Variants of a minibinder against Immunity protein 21

The target is Immunity protein 21 from Micromonosporaceae: MDVMTGFGGKQAWLAVAAAEPSAVIEALSLRDLGTVPWRDGLDLAHLTDDRVAVTPPLPGARGVSWVLAVGRRLMTPGPDVVALSTALRTEVQFFATHRVTELHRWQRAVDGELVRTFGYVGQTGDVTSWFGDPDPAERDAGLPGEFDPEEASVLVAERDVFRVAGAWSIDPTTLSGPAPGPLRLGAAD

The starting binder has 84 residues: MPKYKPFKEPFRDFPDNVVPLISEEGNYVAVVRADPFIDLYSVSLYKLDKEIKSVASGEFLYDKGGLTKEEAIKEAERLLEEVE

A model of the two together, with the target as the first chain:
Amino acid sequence: MDVMTGFGGKQAWLAVAAAEPSAVIEALSLRDLGTVPWRDGLDLAHLTDDRVAVTPPLPGARGVSWVLAVGRRLMTPGPDVVALSTALRTEVQFFATHRVTELHRWQRAVDGELVRTFGYVGQTGDVTSWFGDPDPAERDAGLPGEFDPEEASVLVAERDVFRVAGAWSIDPTTLSGPAPGPLRLGAAD
Amino acid sequence: MPKYKPFKEPFRDFPDNVVPLISEEGNYVAVVRADPFIDLYSVSLYKLDKEIKSVASGEFLYDKGGLTKEEAIKEAERLLEEVE
């Protein structure tokens, strides 16, 4: 019996509503390597630049199942969530937290329409990207209702990325207990 | 490094530019990683949960970059000796 292992620290991932894992691998243009145990797949995704681990559908926010795709590869330059949401015909979210610059990002797109983007660099305190209005979860994390680039007063940490992810889909750091299925592993060429 | 090993055999297909070393008791991992653009390396240290033993969910403890390959391996070995 495999067990789910939490992830998300110093990592990048996608959350895709009501999707099949193989469709996510295909949309990311990855070679499907088949299934792997959770611990091994997550460690490969965390430690290598050419692997992405994709979860089975998991219950999450709004009573929807979510497929998560995780890997260092997704960190830079970051996925095109608008294009992915078009290809998968559903909601696609992206989250990243990165230790070098203390970069924190989240994005949300639905059926080819960008809904929200937020990017932040903790080393400088700069908001590096902004689109759309913060929703209640983001305001609870301390974001202002409107962004004024001349008013630098936003303070975001890694834990805020997890809080927003939990409200929008799944906080992956909380994953535990019996796995509903194995991870699927995708590789870049 | 004979007393430090990669993970289980079926999933030990890390590329040459990433060398994860696990401590003898399995509670810590030091990851030696090559920079893709310059001939320098980094070392990152993680503490693993006793039961889960996953780097992805582990506690990040330490990072040092700008090392030669030899320096990064020595640093990884030093770190793993000191924590166990």

The site centres on a target helix carrying charged Arg39, Asp40 and Asp43 beside Leu42, Leu44, His46 and Leu47. The binder also reaches target Arg72 and loops around Thr5 and Arg99. All structures and binding outcomes here come from computation, not experiment. Each mutant is made from and compared with the parent, meaning the best design so far.

What does F7Y do to a binder loop residue that only grazes target Asp43? Predicted binding is about the same, and the parent stays. Tyr7 hydrogen-bonds to Asp43 and lies against target Leu47, but these contacts bring no clear advantage.

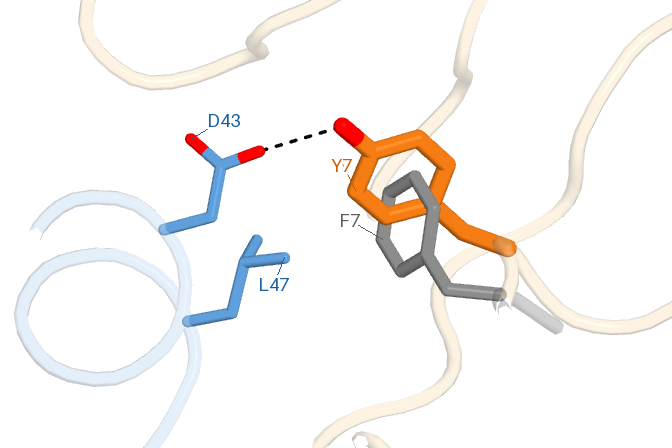
F7Y near target Asp43 and Leu47, with the old binder laid onto the new pose, the old side chain gray, the new one orange and target residues blue. The close-ups each come from a single predicted structure, whose polar contacts are dashed; the text goes by what most predictions agree on, which may be fewer bonds.

How does the binder fare with F11L and I52Y? Its loop residue Phe11 touches target Val36, while Ile52 rests on target Thr5 and makes a backbone hydrogen bond to Arg39. The mutant is expected to be a weaker binder. It cannot be placed reliably on the target, so the smaller leucine, the bulkier tyrosine or both could be responsible.

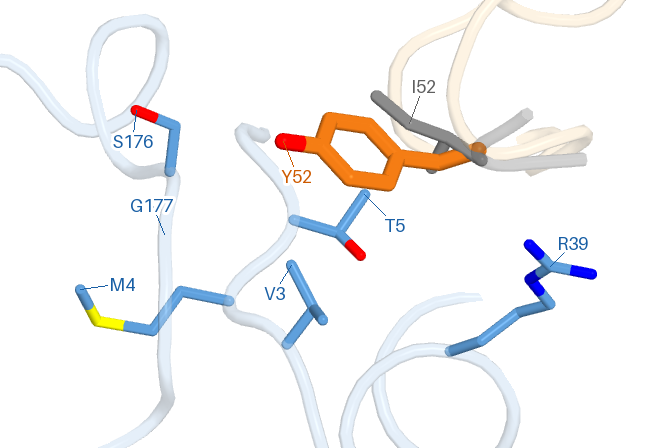
I52Y with target residues including Met4, Thr5 and Arg39.

What if F14Y is paired with D63S? The binder's Phe14, in a loop, lies against target Leu44 and Leu47, and its Asp63, on the fifth strand, forms a salt bridge with target Arg99. Predicted binding is much weaker, with no dependable pose. A hydroxyl among leucines and the loss of a charge pair are both plausible costs.

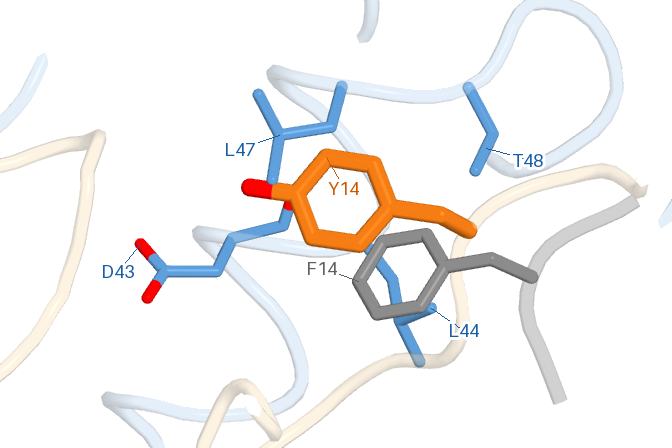
F14Y laid onto the parent's pose, near target Leu44 and Leu47.

Does F7I, which replaces the binder ring that brushes target Asp43, make a difference? Predicted binding hardly changes, and the substitution is not kept. Ile7 has no lasting contact, although binder Pro10 now meets target Asp40. The ring at position 7 seems dispensable in this parent.

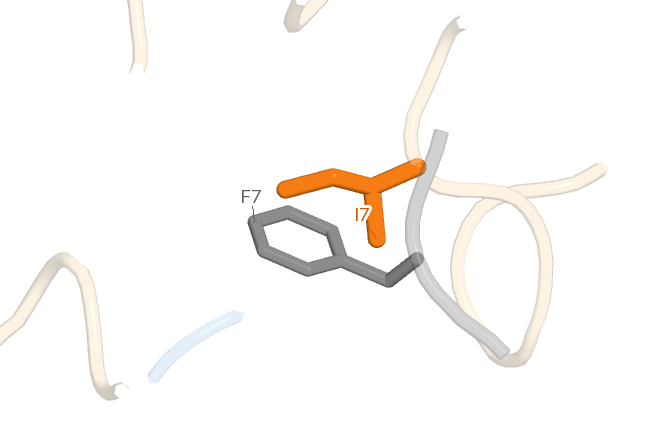
F7I, with the old binder laid onto the new pose.

What comes of R33W with S54D? On the binder's third strand, Arg33 hydrogen-bonds to the backbone of target Leu47 and lies against Arg72 despite their like charges. Binder Ser54, in a loop, touches target Arg39 and hydrogen-bonds to Asp43. This pair is expected to bind far more weakly, and its placement is uncertain. Aspartate may be repelled by Asp43, and tryptophan may not fit where the flexible arginine does.

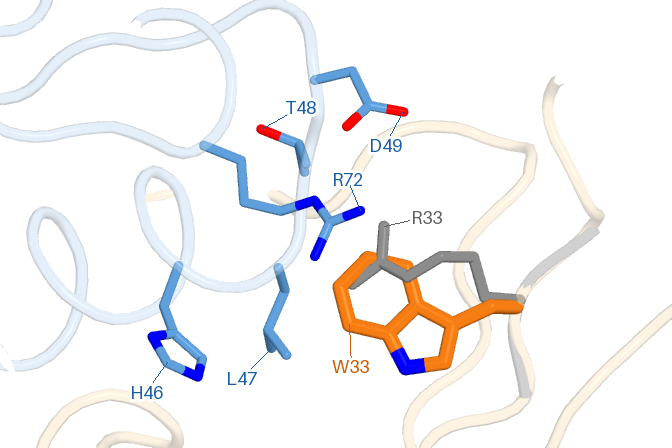
R33W laid onto the parent's pose, near target His46, Leu47 and Arg72.

And F7Y together with R12Y? Binder Phe7 only skims target Asp43, and Arg12, in the same binder loop, has no steady partner. Predicted binding is stronger, and this mutant becomes the parent. Tyr7 again hydrogen-bonds to Asp43, while Tyr12 settles against target Asp40 and Leu44. Since F7Y alone changes little, the gain probably comes from the new ring at position 12 covering more of the helix, perhaps with help from Tyr7.

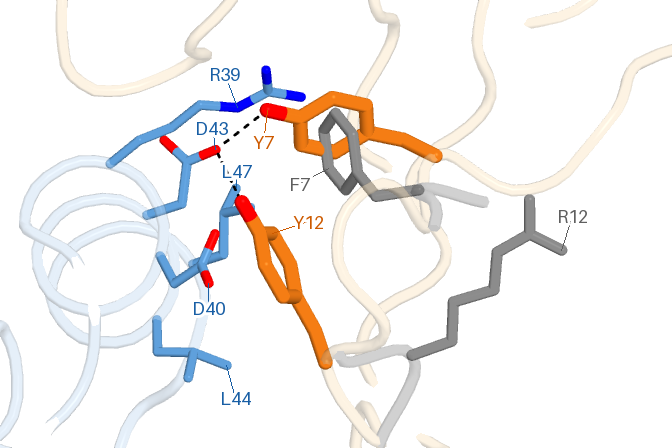
F7Y and R12Y near target Asp40, Asp43, Leu44 and Leu47, with the old binder laid onto the new pose.

What is the effect of Y12F plus A56I? Binder Tyr12 touches target Asp40 and Leu44. The binder's loop residue Ala56 sits against target Leu42 and His46, its backbone hydrogen-bonded to Asp43. The prediction is for much weaker binding, without a trustworthy pose. Isoleucine may be too large for this close approach, though the loss of the tyrosine hydroxyl could also matter.

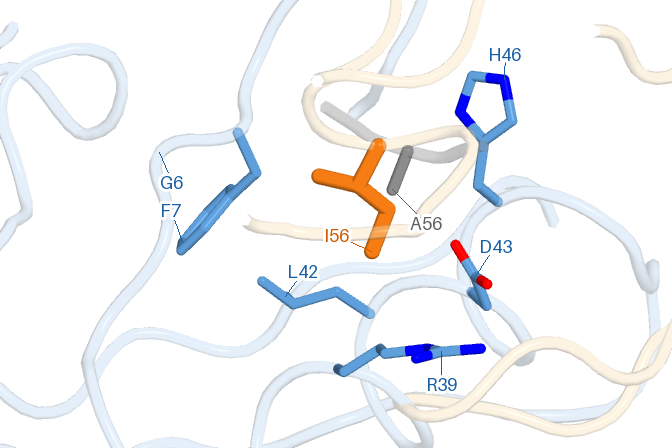
A56I laid onto the parent's pose, near target Leu42, Asp43 and His46.

How does that binder loop respond to K53D and V55N? Lys53 and Val55 make backbone hydrogen bonds to target Arg39 and Asp43 respectively, and the valine also touches target Leu47. The mutant is expected to be a far weaker binder. No reliable pose emerges, but added negative charge near the helix's aspartates, or a polar amide beside its leucine, could be unfavorable.

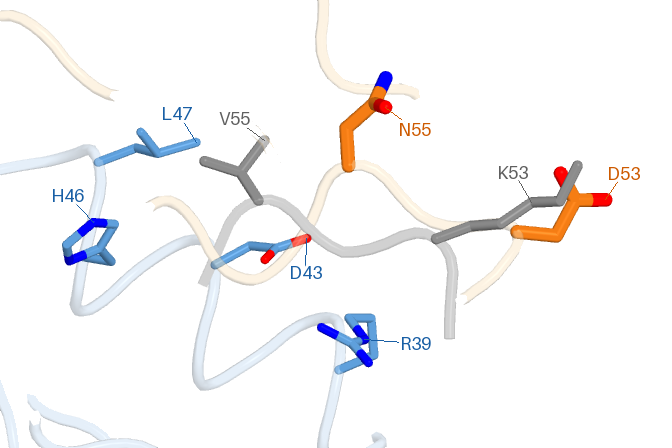
K53D and V55N with target Arg39, Asp43, His46 and Leu47.

What about F60I, on the binder's fifth strand? Phe60 rests against target Lys10 and Arg99. Predicted binding becomes much stronger, and the substitution is carried forward. Ile60 keeps those neighbours and adds target Gly9. Elsewhere, binder Asp35 hydrogen-bonds to target His98, binder Pro36 touches the same histidine, and binder Phe37 reaches target Met75. The smaller side chain may let this edge of the binder settle closer.

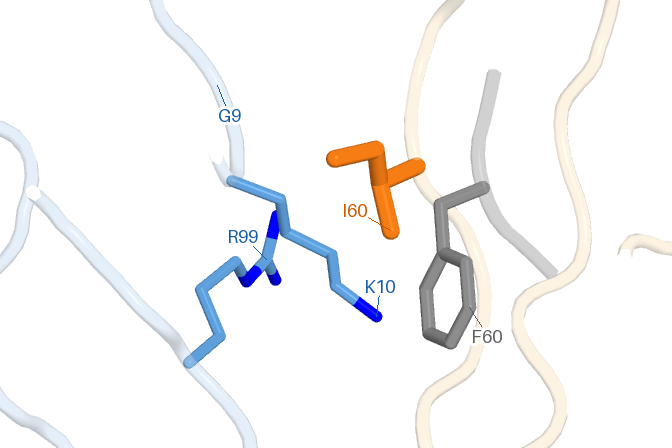
F60I with target Gly9, Lys10 and Arg99.

How does V31M play out on the binder's third strand, where Val31 touches target Leu47? Predicted binding is far weaker. There is no dependable pose to inspect, but this substitution stands alone, suggesting that the space beside Leu47 suits compact valine better than long methionine, although both are hydrophobic.

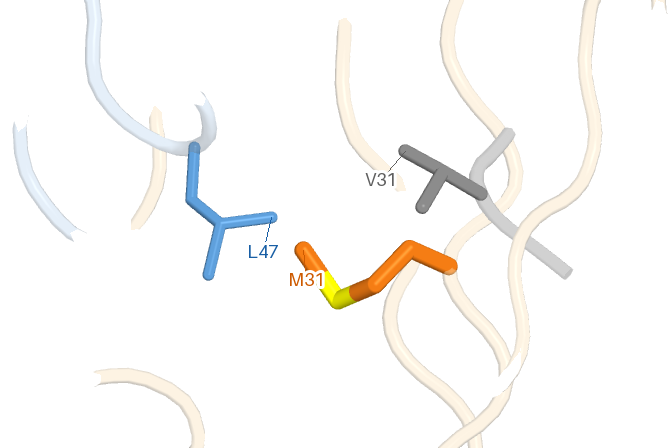
V31M beside target Leu47.

What happens with Y12D and I60H? In this parent, binder Tyr12 touches target Leu44, Thr48, Asp50 and Arg51 and hydrogen-bonds to Asp50, while binder Ile60 meets target Gly9, Lys10 and Arg99. A much weaker binder is expected. Asp12 forms a salt bridge with Arg51 and His60 a hydrogen bond to Arg99, yet the tyrosine's broad packing and the Gly9 contact are gone. The new polar links apparently cannot make up the loss, though the blame cannot be divided.

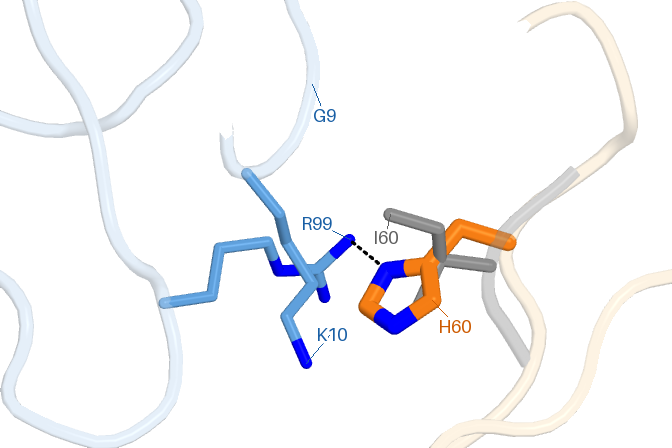
I60H with target Gly9, Lys10 and Arg99.

Where do S54P and I60R lead? Binder Ser54 hydrogen-bonds to target Asp43, and binder Ile60 lies against target Gly9, Lys10 and Arg99. Predicted binding is much weaker, and the pose is unresolved. Proline removes the hydroxyl and constrains the loop, while arginine brings positive charge to an already positive patch. Either could account for the result.

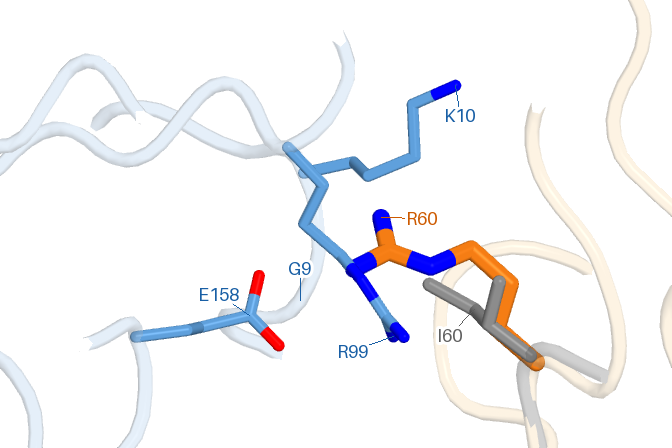
I60R laid onto the parent's pose, near target Gly9, Lys10, Arg99 and Glu158.

Does the extra methyl group of S57T matter? The binder's loop residue Ser57 hydrogen-bonds to the backbone of target Gly6. The mutant is expected to bind far more weakly. Thr57 touches target Thr5 instead, and binder Lys53 loses its backbone bond to target Arg39, although binder Asn17 gains a hydrogen bond to target Asp49. The branch probably displaces a closely fitted loop.

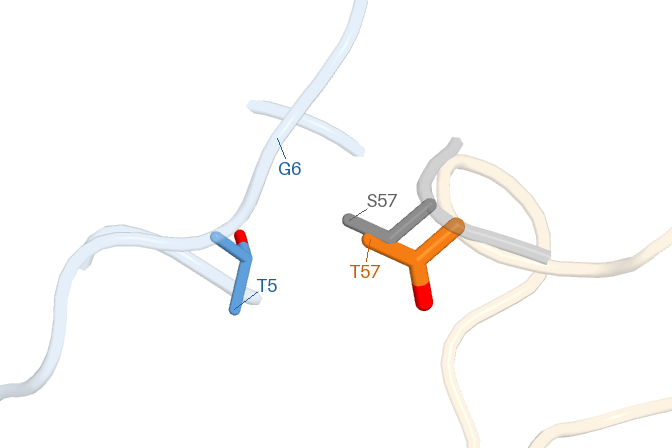
S57T with target Thr5 and Gly6.

What do E9L and S42E do together? In a binder loop, Glu9 forms a salt bridge with target Arg39 and touches Leu44, close to the like-charged Asp40 and Asp43. Ser42, on the binder's fourth strand, scarcely reaches target Val100. Predicted binding is stronger, and both substitutions join the parent. Leu9 lies against target Asp43 and Leu44, while Glu42 forms salt bridges with target Lys10 and Arg72 and hydrogen-bonds to His98, which loses its bond to binder Asp35. Less repulsion at the helix and better charge pairing at the basic patch may both contribute.

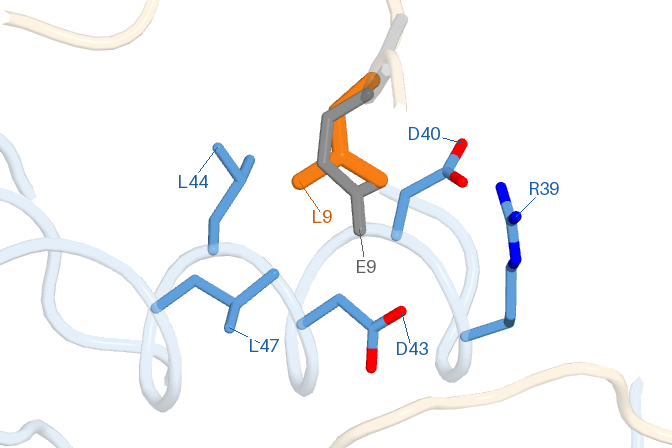
E9L with target Arg39, Asp40, Asp43, Leu44 and Leu47.

What does A34L change on the binder's third strand? Ala34 now makes a backbone hydrogen bond to target Arg72. Predicted binding is essentially unchanged, so the parent stays. Leu34 makes the same bond, as fits a contact that does not use the side chain.

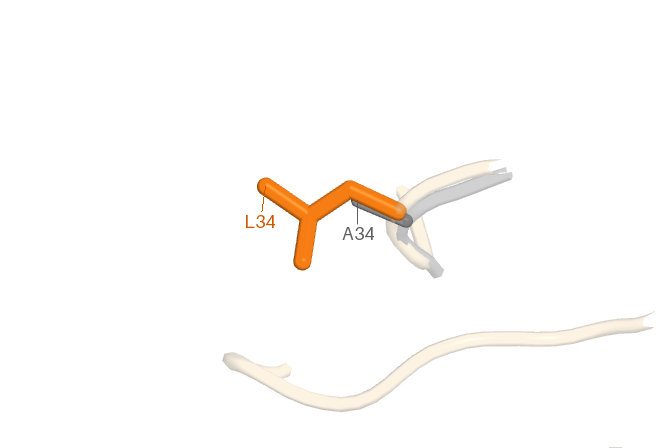
A34L in the binder.

How does Y7E compare with the parent, whose Tyr7 hydrogen-bonds to target Arg39 and Asp43 and touches Leu47? It is expected to be a weaker binder. Glu7 finds no steady partner, and binder Tyr12 loses contact with target Arg51. Because isoleucine here is tolerated in an earlier parent without lasting contacts, repulsion from the helix's aspartates may matter more than the missing ring.

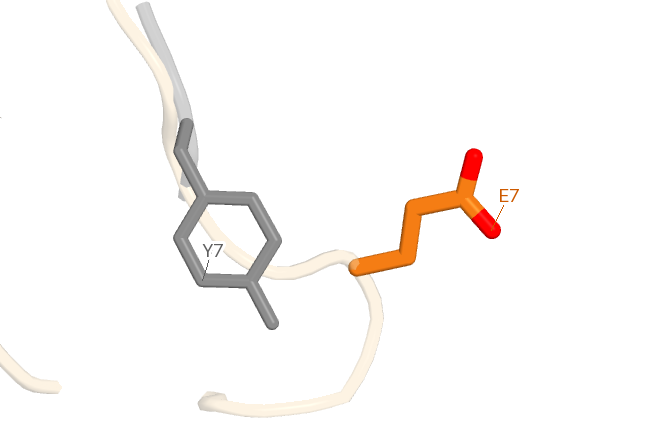
Y7E, with the old binder laid onto the new pose.

What follows from F14N with Y46L? Binder Phe14 lies against target Leu47 and Thr48, and binder Tyr46, on the fourth strand, touches and hydrogen-bonds to target His46. Predicted binding is weaker. Neither new residue stays in contact with the target, and several other contacts rearrange. Lost aromatic packing is a likely cause, though the share of each position is unknown.

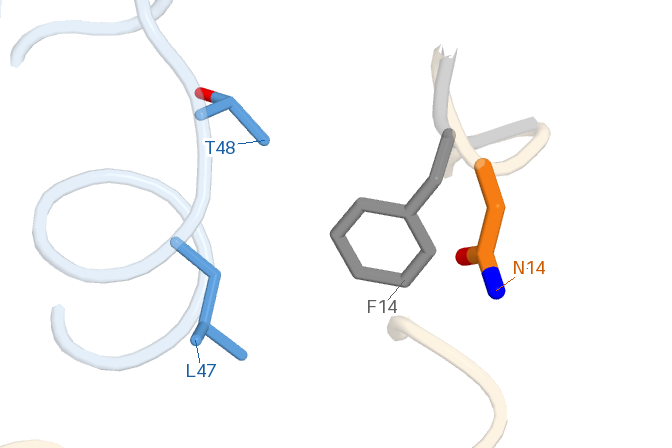
F14N with target Leu47 and Thr48.

The best design overall carries F7Y, E9L, R12Y, S42E and F60I, and its predicted binding is much stronger than that of the start, with a confidently modelled interface: MPKYKPYKLPFYDFPDNVVPLISEEGNYVAVVRADPFIDLYEVSLYKLDKEIKSVASGEILYDKGGLTKEEAIKEAERLLEEVE

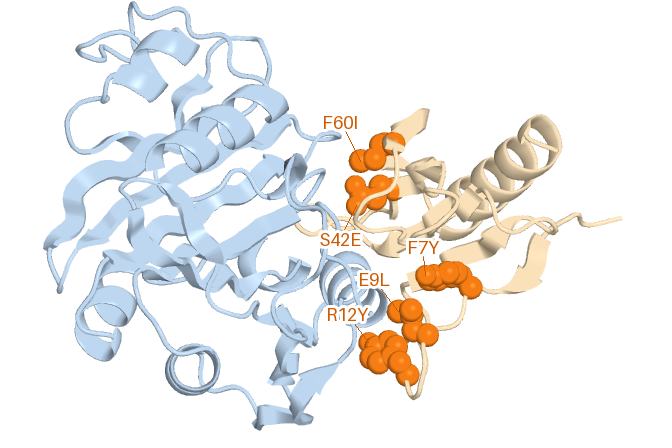
The whole final complex, with the target pale blue, the binder pale orange and side chains that differ from the start as orange spheres.

What, then, does this target want from a binder? The predictions favor nonpolar and aromatic cover over target Leu44 and Leu47, supplied by binder Leu9, Tyr12, Phe14, a compact Val31 and Val55, with binder Tyr46 against target His46. They favor small residues at binder positions 54, 56 and 57, in the loop that hydrogen-bonds to target Arg39 and Asp43 and runs past Gly6. Around target Lys10, Arg72 and Arg99, they favor isoleucine over phenylalanine at binder position 60, and designs with acidic residues at 42 and 63. Binder positions 7 and 34 allow some variety.

The clearest things to avoid, judging by single substitutions, are a longer side chain at binder position 31, branching at 57 and negative charge at 7. Paired substitutions suggest, less firmly, avoiding other acids near the target helix, bulk at binder position 56, positive charge at 60 and the loss of the rings at 12, 14 and 46.